Engineer: How does a binder grip a site that mixes greasy side chains, charged groups and exposed loop backbone? The target is a bacterial glyoxylase of beta-lactamase superfamily II, and the binder is a 76-residue miniprotein.

Target sequence: MILEHYVVGMLQTNCYLVADEETRQAVVIDPGGDAERIAGRIRQLGLDLVGILNTHGHFDHVMDAWTLKEELGGLIFLHPKDEPLLSDHKVGLGALFASLAKSPRGKVDEWLEEGEELTFGSIRMTVLETPGHTPGHVAFHLPDAGVLFVGDTLFAGSIGRTDFPGGSYNQLIRSVEEKIFTLDGKTKVFPGHGPQTTVERERRTNPFFN

Starting binder: QDDDDQRMELVQLDENNFVAIVEFRGRTFQFLVTVDENGRPTATLIEGQLPDDYDVEAKRGRDEYGEPKVVVTVSQ

Structure prediction before any mutation:
Amino acid sequence: MILEHYVVGMLQTNCYLVADEETRQAVVIDPGGDAERIAGRIRQLGLDLVGILNTHGHFDHVMDAWTLKEELGGLIFLHPKDEPLLSDHKVGLGALFASLAKSPRGKVDEWLEEGEELTFGSIRMTVLETPGHTPGHVAFHLPDAGVLFVGDTLFAGSIGRTDFPGGSYNQLIRSVEEKIFTLDGKTKVFPGHGPQTTVERERRTNPFFN
Amino acid sequence: QDDDDQRMELVQLDENNFVAIVEFRGRTFQFLVTVDENGRPTATLIEGQLPDDYDVEAKRGRDEYGEPKVVVTVSQ
């Protein structure tokens, strides 16, 4: 399995590339900026971009999804409860960082739901609904690889902010406790911002749960 | 607790824009720091949970070599 990490855009979002080595099928998670650099790397590696997966609808995670699709193809995925964030980029995060936010342009191809399995080559992902940062927030779990992409739910030593419209602190806490902390403790956690961590480290030391 | 509990990493994006990653009392915060035309820095929370009783201050200064730097301080 190929796994690459890029820091993109002015808000320094973590964008991830996951690919099957045999089939060369790839997905990109949260292409919030720098689509030309991401597309260049995918071409350099000889990968076939089949999916563009969004953990949530904030501009710093989705902004370049349609640019990337135009360059390389692939289907764009989002949870339907976050669709309103795409049509009104001046709500929540976009209002706070208005000079940086641009409206994404285009349609979502596939709507995510709890427990859905996404497969590309030998790689399997399970969709976990993790609302609280946004209403339609999801995580992507790769149980065979021991990997979890959590977007803006859980960070090393922190959690996602919940003070924008549609956010809920109690909902985010429940999402982490019920969907993330119930996983194998050695699961690697790849957040939307900052360094990677593990389920067992955050379960033991994260100040929001201890 | 005082400033010795804080760690900061600074990523320069351009001449007037930075991202500061601040660790204070085991909590991590991420700020966008913008320096205005008068050289005054302002920090805005990108991500993390900032308690109401925490204060955030951004200051422009110089390192030990005289090079410009920005420092973000989180305090209670």
């Amino acid at each position: 399995m190929i796994l690459e990490h890029y820091v993109v855009g002015m808000l320094q979002t973590n964008c991830y590339l996951v690919a099957d080595e045999e089939t060369r099928q790839a997905v990109v998670i949260d292409p919030g900026g720098d689509a030309e650099r991401i597309a260049g790397r995918i071409r350099q590696l000889g990968l076939d971009l089949v999916g563009i997966l969004n953990t949530h609808g904030h501009f710093d995670h989705v902004m370049d999804a349609w640019t990337l699709k135009e360059e390389l193809g692939g289907l764009i995925f989002l949870h339907p409860k976050d669709e309103p964030l795409l049509s009104d980029h001046k709500v929540g995060l976009g209002a706070l960082f208005a000079s940086l936010a641009k409206s994404p342009r285009g349609k979502v191809d596939e709507w995510l739901e709890e427990g859905e399995e996404l497969t590309f080559g030998s790689i399997r992902m399970t969709v976990l609904e993790t609302p609280g940062h946004t209403p339609g927030h999801v995580a992507f779990h790769l149980p065979d690889a021991g990997v979890l992409f959590v977007g803006d739910t859980l960070f090393a030593g922190s959690i996602g902010r919940t003070d924008f419209p549609g956010g809920s602190y109690n909902q985010l806490i429940r999402s982490v406790e019920e969907k993330i902390f119930t996983l194998d403790g050695k699961t690697k956690v790849f957040p939307g911002h900052g360094p990677q961590t593990t389920v067992e480290r955050e379960r033991r030391t994260n100040p929001f749960f201890n | 607790q005082d400033d010795d509990d804080q760690r900061m990493e600074l990523v320069q994006l351009d001449e007037n824009n930075f991202v500061a990653i601040v660790e204070f009392r085991g909590r991590t915060f991420q700020f966008l720091v913008t320096v205005d035309e008068n050289g005054r820095p302002t920090a805005t929370l990108i991500e993390g949970q900032l308690p109401d009783d925490y204060d955030v201050e951004a200051k422009r200064g110089r390192d030990e070599y005289g090079e410009p730097k920005v420092v973000v301080t989180v305090s209670q």

Analyst: It has to cover the nonpolar surface while giving buried polar groups a partner. Every structure and effect here is computed, not measured. The binder presents four strands and a loop. Its L13, L32, T44 and I46 lie against a largely hydrophobic patch that includes the target's M10, L11, L96 and F97. Its L45, E47 and Q49 hydrogen-bond to the target loop around R161.

Engineer: Going by the predictions, would I regret ordering L45Q/E47D?

Analyst: Probably; predicted binding gets worse. On strand 4, binder E47 lies against target F155, R161 and H193 and hydrogen-bonds to the R161 backbone. Aspartate, one carbon shorter, keeps only H193, and the pose shifts. Q45 retains its backbone bond, so lost reach at 47 is the likelier cause, though the edits aren't separated.

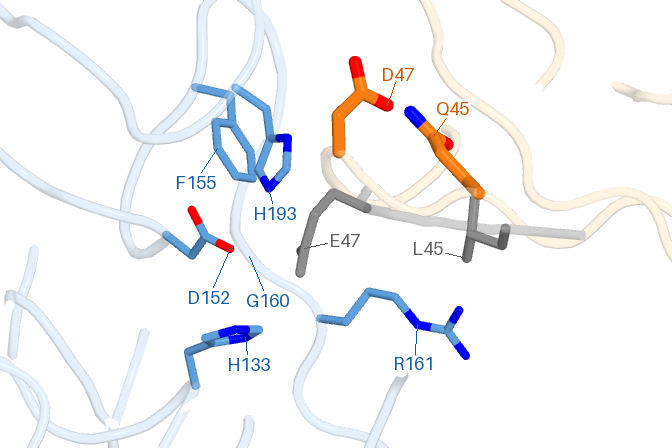
Binder edits E47D and L45Q near target F155, R161 and H193, with old side chains gray, new ones orange and target residues blue. These views use one predicted model apiece and draw its polar contacts as dashes; the discussion ignores those that don't recur across predictions.

Engineer: Any predicted binding penalty from E23T/R27Y/T34E/K69F?

Analyst: None; it's a predicted bonus, and all four edits enter the working design. Only position 27, on strand 3, has steady target contacts. Tyrosine rests on target P207 and F208, as arginine does. A ring may suit those nonpolar neighbors, but the contacts don't explain the gain or single out an edit.

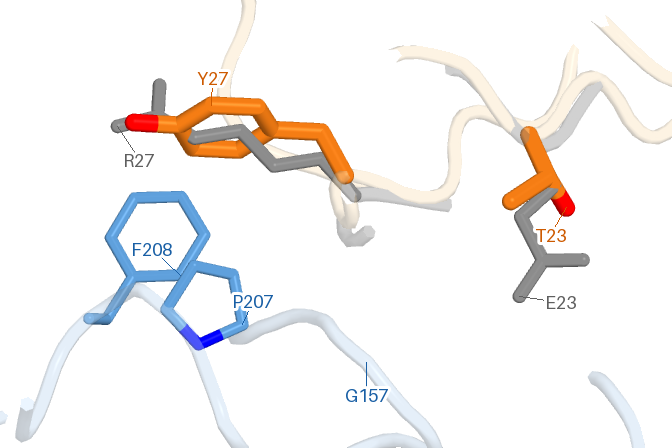
Binder edits R27Y and E23T, with target G157, P207 and F208.

Engineer: Would L45A/Q49D be expected to mature affinity?

Analyst: No, it sharply erodes predicted affinity, leaving no reliable pose. The binder's loop residue Q49 normally nestles against target I159, Y169 and F208, hydrogen-bonding to T162 and the G160 backbone. Aspartate is shorter, charged and lacks the amide's donor group. Alanine also removes the leucine that leans on target R161, so either edit could matter.

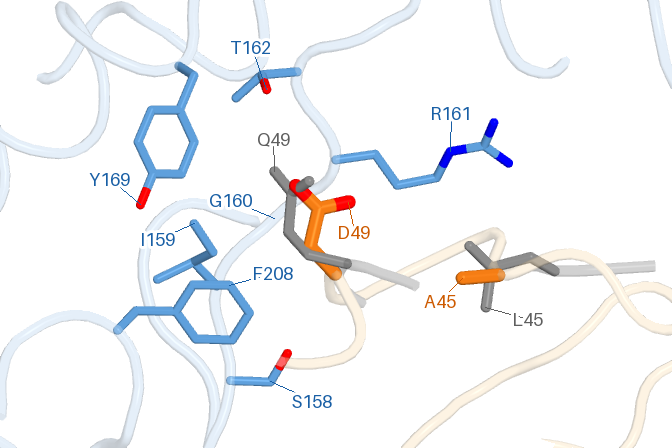
Binder edits Q49D and L45A by target I159, G160, R161, T162 and Y169.

Engineer: Is G26A/Q49E an order I'm predicted to regret?

Analyst: Yes; modelled binding is far worse, with no dependable placement. Glutamate matches the length of binder Q49, but brings charge and cannot donate a hydrogen bond. Binder G26 sits in a loop grazing target G157 and P207, where alanine might strain the backbone. The two effects can't be disentangled.

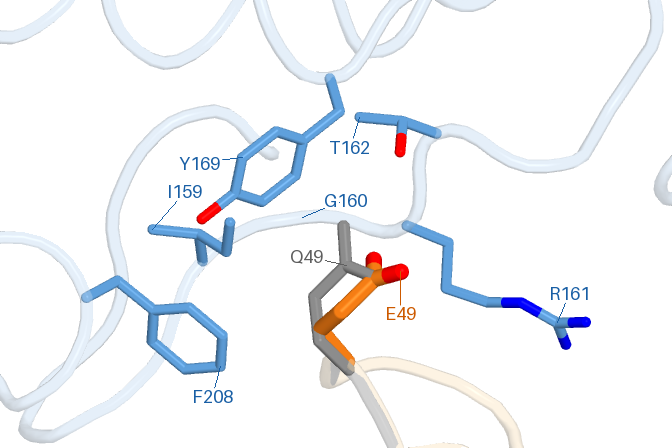
Binder edit Q49E among target I159, G160, T162, Y169 and F208.

Engineer: Does N17P/Y27F/T44V/I46S carry a computed binding penalty?

Analyst: Yes, a predicted penalty. Binder F27 keeps target P207 and F208, and P17 keeps target M10. On strand 4, V44 loses target L96, while S46 loses target L11 but gains a backbone bond to target R161. Binder L13 also lets go of target M10 and Q12. Despite new contacts elsewhere, thinner hydrophobic cover may cost something, as may a proline in strand 2.

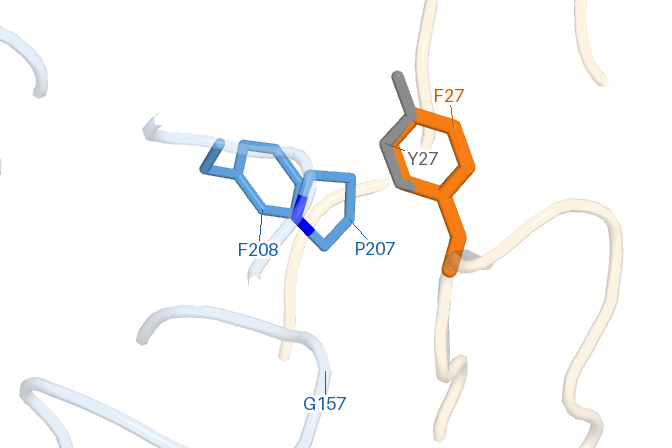
Binder edit Y27F beside target G157, P207 and F208.

Engineer: Would Y27K/E47L count as affinity-maturing in the predictions?

Analyst: No, predicted affinity falls steeply, and no convincing pose emerges. Binder E47 sits near the like-charged target D152, so removing its charge might look attractive. But leucine can't make its side-chain hydrogen bond to the target R161 backbone. Lysine simultaneously takes the ring away from target P207 and F208, which blurs the blame.

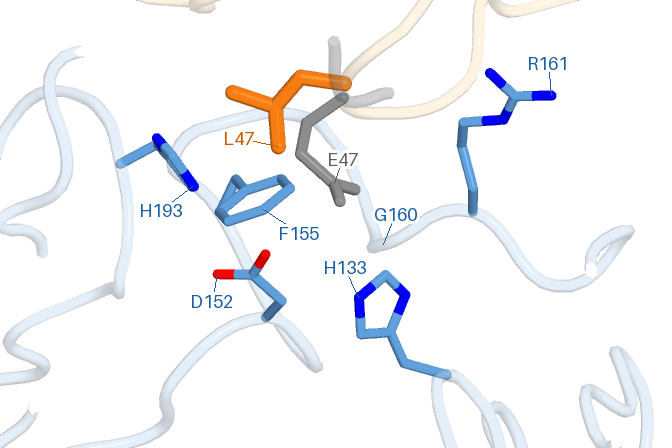
Binder edit E47L near target H133, D152, R161 and H193.

Engineer: Should I expect to regret L13M/L32F/I46A/E47Q?

Analyst: Yes; computed binding gets much worse, and the pose moves. Binder M13 and F32 touch more of the hydrophobic patch, but A46 gives up target L11 and F97. Binder Q47 hydrogen-bonds to target D60 and H193 while abandoning F155 and R161. The added packing apparently can't offset what strand 4 loses.

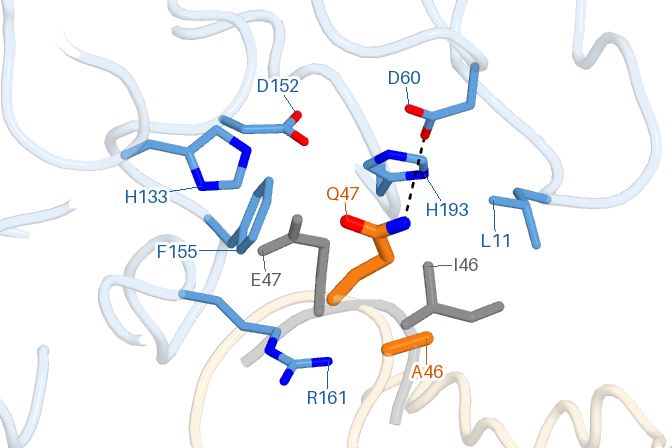
Binder edits E47Q and I46A with target L11, D60, F155, R161 and H193.

Engineer: Any modelled binding cost from L32F/T44I/L45V/G48N?

Analyst: Yes, a large predicted cost, with no trustworthy pose. Binder L32 and T44 both touch target F97, so enlarging both could crowd it. Valine shortens the binder side chain against target R161. Asparagine adds bulk at binder G48, which skims target F155, S158, I159 and R161. Any of these could contribute.

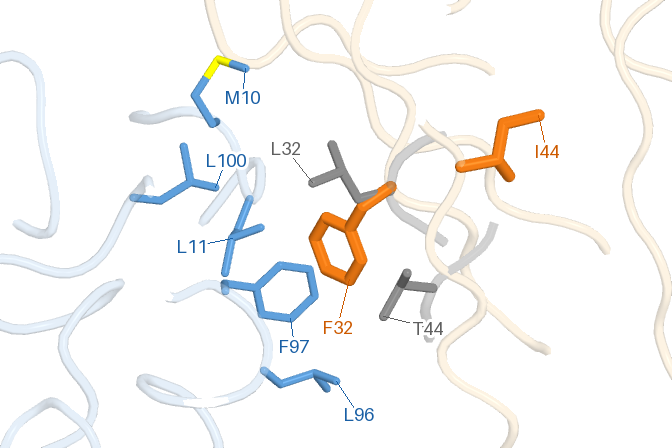
Binder edits L32F and T44I, laid onto the earlier design's pose, near target L11, L96 and F97.

Engineer: Is Y27F/I46Y predicted to mature affinity?

Analyst: No, it badly erodes modelled affinity. Binder Y46 keeps target L11 and F97 and adds a hydrogen bond to the L11 backbone. Yet the pose shifts: binder F27 leaves target P207 and F208 for A156 and G157, and strands 1 and 2 lose contacts with target M10 and Q12. Tyrosine may be too bulky at 46, although the missing hydroxyl at 27 could also matter.

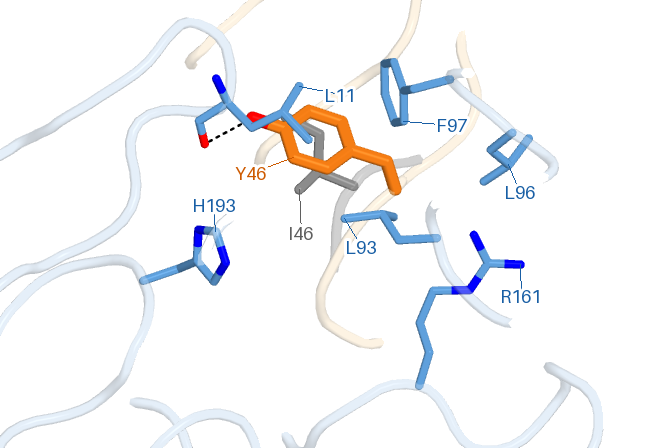
Binder edit I46Y near target L11, L93, L96 and F97.

Engineer: Would V11S/N17F/E47S/Q49D be a regrettable order, as modelled?

Analyst: Very likely; predicted binding is far worse, and the binder finds no reliable position. Two side chains that hydrogen-bond to the target's G160–T162 stretch are shortened together, a plausible cause. The edits at binder V11, which brushes target Q12, and binder N17, against target M10, can't be judged separately.

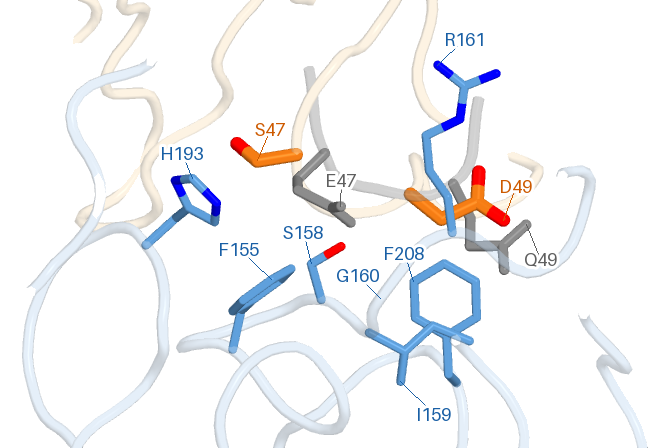
Binder edits Q49D and E47S by target F155, I159, G160, R161 and H193.

Engineer: Is there a predicted binding penalty for T23E/Y27R/Q30W/L45I?

Analyst: Yes, a heavy predicted penalty. Positions 23 and 27 revert to their starting residues. On strand 3, tryptophan extends binder position 30 from target H193 to F155 and G194, but binder T28 loses its backbone bond to target G157. Binder I45 keeps its backbone bond to target R161 without packing against it. The ring may be intrusive, though the other edits confound that reading.

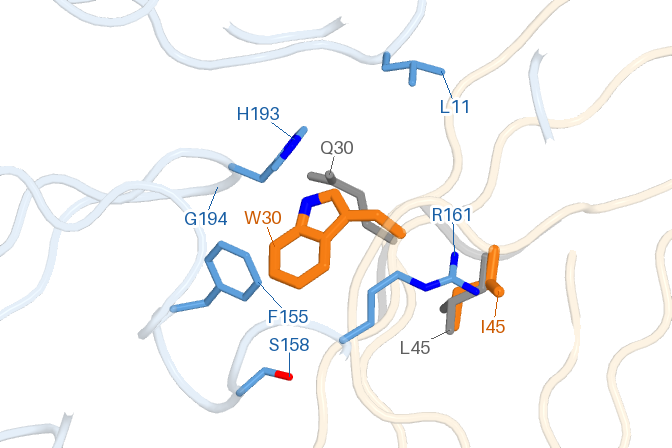
Binder edits Q30W and L45I near target F155, R161, H193 and G194.

Engineer: Would Q12V/L32F be considered affinity-maturing, computationally?

Analyst: Yes, it matures predicted affinity, and both edits join the working design. On strand 3, binder L32 touches only target F97, whereas phenylalanine spans M10, L11, F97 and L100. Binder E47 gains a hydrogen bond to target H133, though binder T28 loses its bond to target G157. Binder V12 has no steady contact but may stabilize strand 1. Filling the patch is the likelier explanation, which suggests the earlier L32F candidates suffer from their accompanying edits.

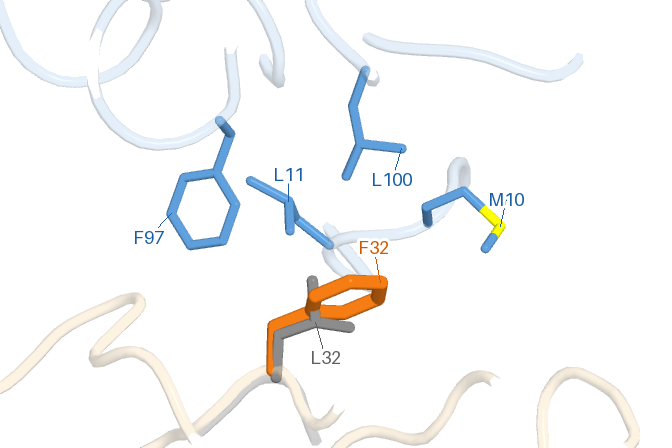
Binder edit L32F with target M10, L11, F97 and L100.

Engineer: Do the predictions say I'd regret G26A/F32L?

Analyst: They do; predicted binding drops sharply. Leucine again reaches only target F97, and binder L13, N17 and V19 lose contacts with target M10 or Q12. Binder A26 leaves target G157 and P207 and just grazes R201. This fits a need for the ring, but G26A also appears in another poor candidate and may share responsibility.

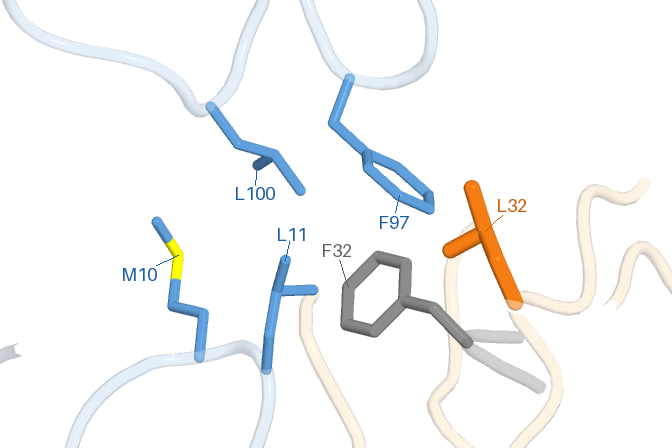
Binder edit F32L facing target M10, L11, F97 and L100.

Engineer: Any computed binding penalty from N17D/F32Y?

Analyst: Yes, predicted binding weakens. Binder Y32 touches the same four target residues, and D17 still meets target M10. Only the contact between binder V11 and target Q12 disappears, so the contacts explain little. A hydroxyl or a charge against nonpolar surface may be costly to strip of water.

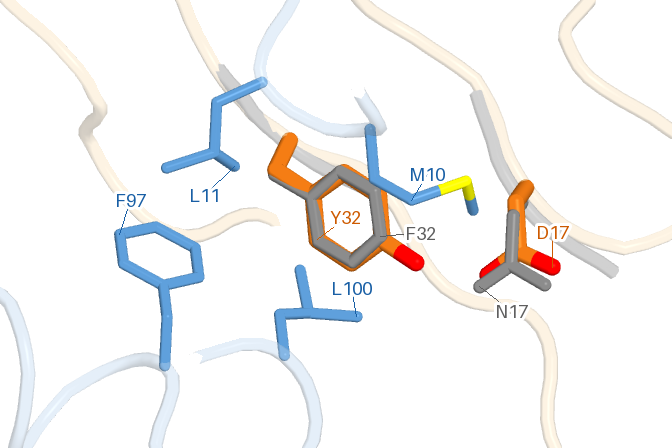
Binder edits F32Y and N17D near target M10, L11, F97 and L100.

Engineer: Would R7K/R40K be expected to mature affinity?

Analyst: No, predicted affinity stays about flat, and the working design is unchanged. These binder positions, on strands 1 and 4, keep their positive charge and have no steady target contact before or after.

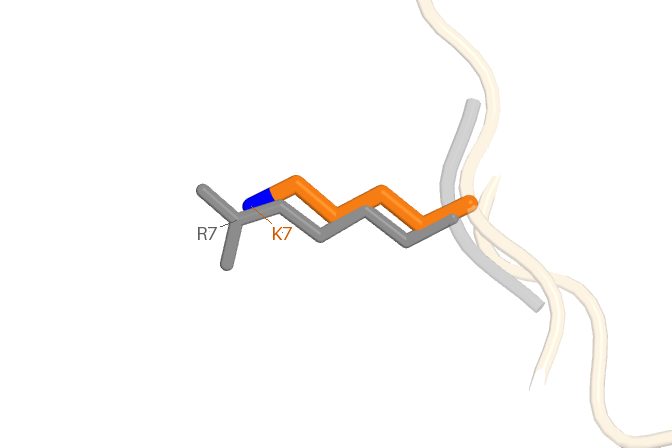
Binder edit R7K, with no target residue close enough to be drawn.

Engineer: Which design comes out best overall?

Analyst: The one carrying Q12V/E23T/R27Y/L32F/T34E/K69F. Its interface is confidently modelled, and it is predicted to bind better than the start.

Final binder: QDDDDQRMELVVLDENNFVAIVTFRGYTFQFFVEVDENGRPTATLIEGQLPDDYDVEAKRGRDEYGEPFVVVTVSQ

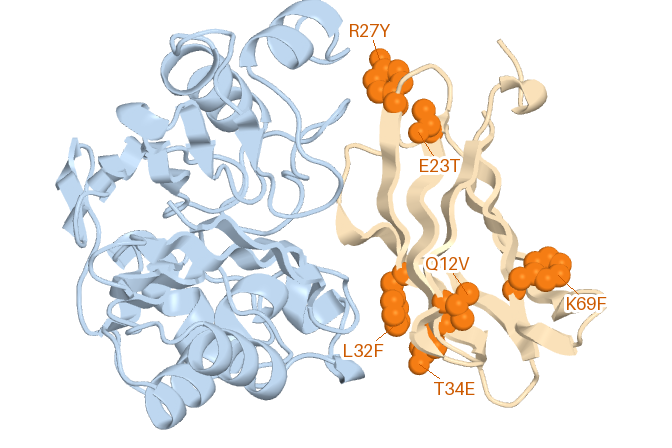
The final complex, with the target pale blue, the binder pale orange and side chains that differ from the start as orange spheres.

Engineer: So what does this target want from a binder?

Analyst: The predictions favor hydrophobic cover alongside precisely placed polar groups, although every candidate combines edits, so single-position preferences are inferences. They favor phenylalanine at binder 32 against target M10, L11, F97 and L100, flanked by binder L13, T44 and a medium-sized hydrophobe, I46. Tyrosine at binder 27 appears to suit target P207 and F208.

Along the target's G160–T162 loop, they favor the binder's leucine at 45, full-length glutamate at 47 and neutral glutamine at 49. Every candidate altering one of those three fares worse.

They discourage acids at binder 49, side chains replacing G26 or G48, tryptophan at 30, much smaller or larger residues at 46, and added polarity against the hydrophobic patch. Extra contacts look useful only while the binder keeps its hold on that loop.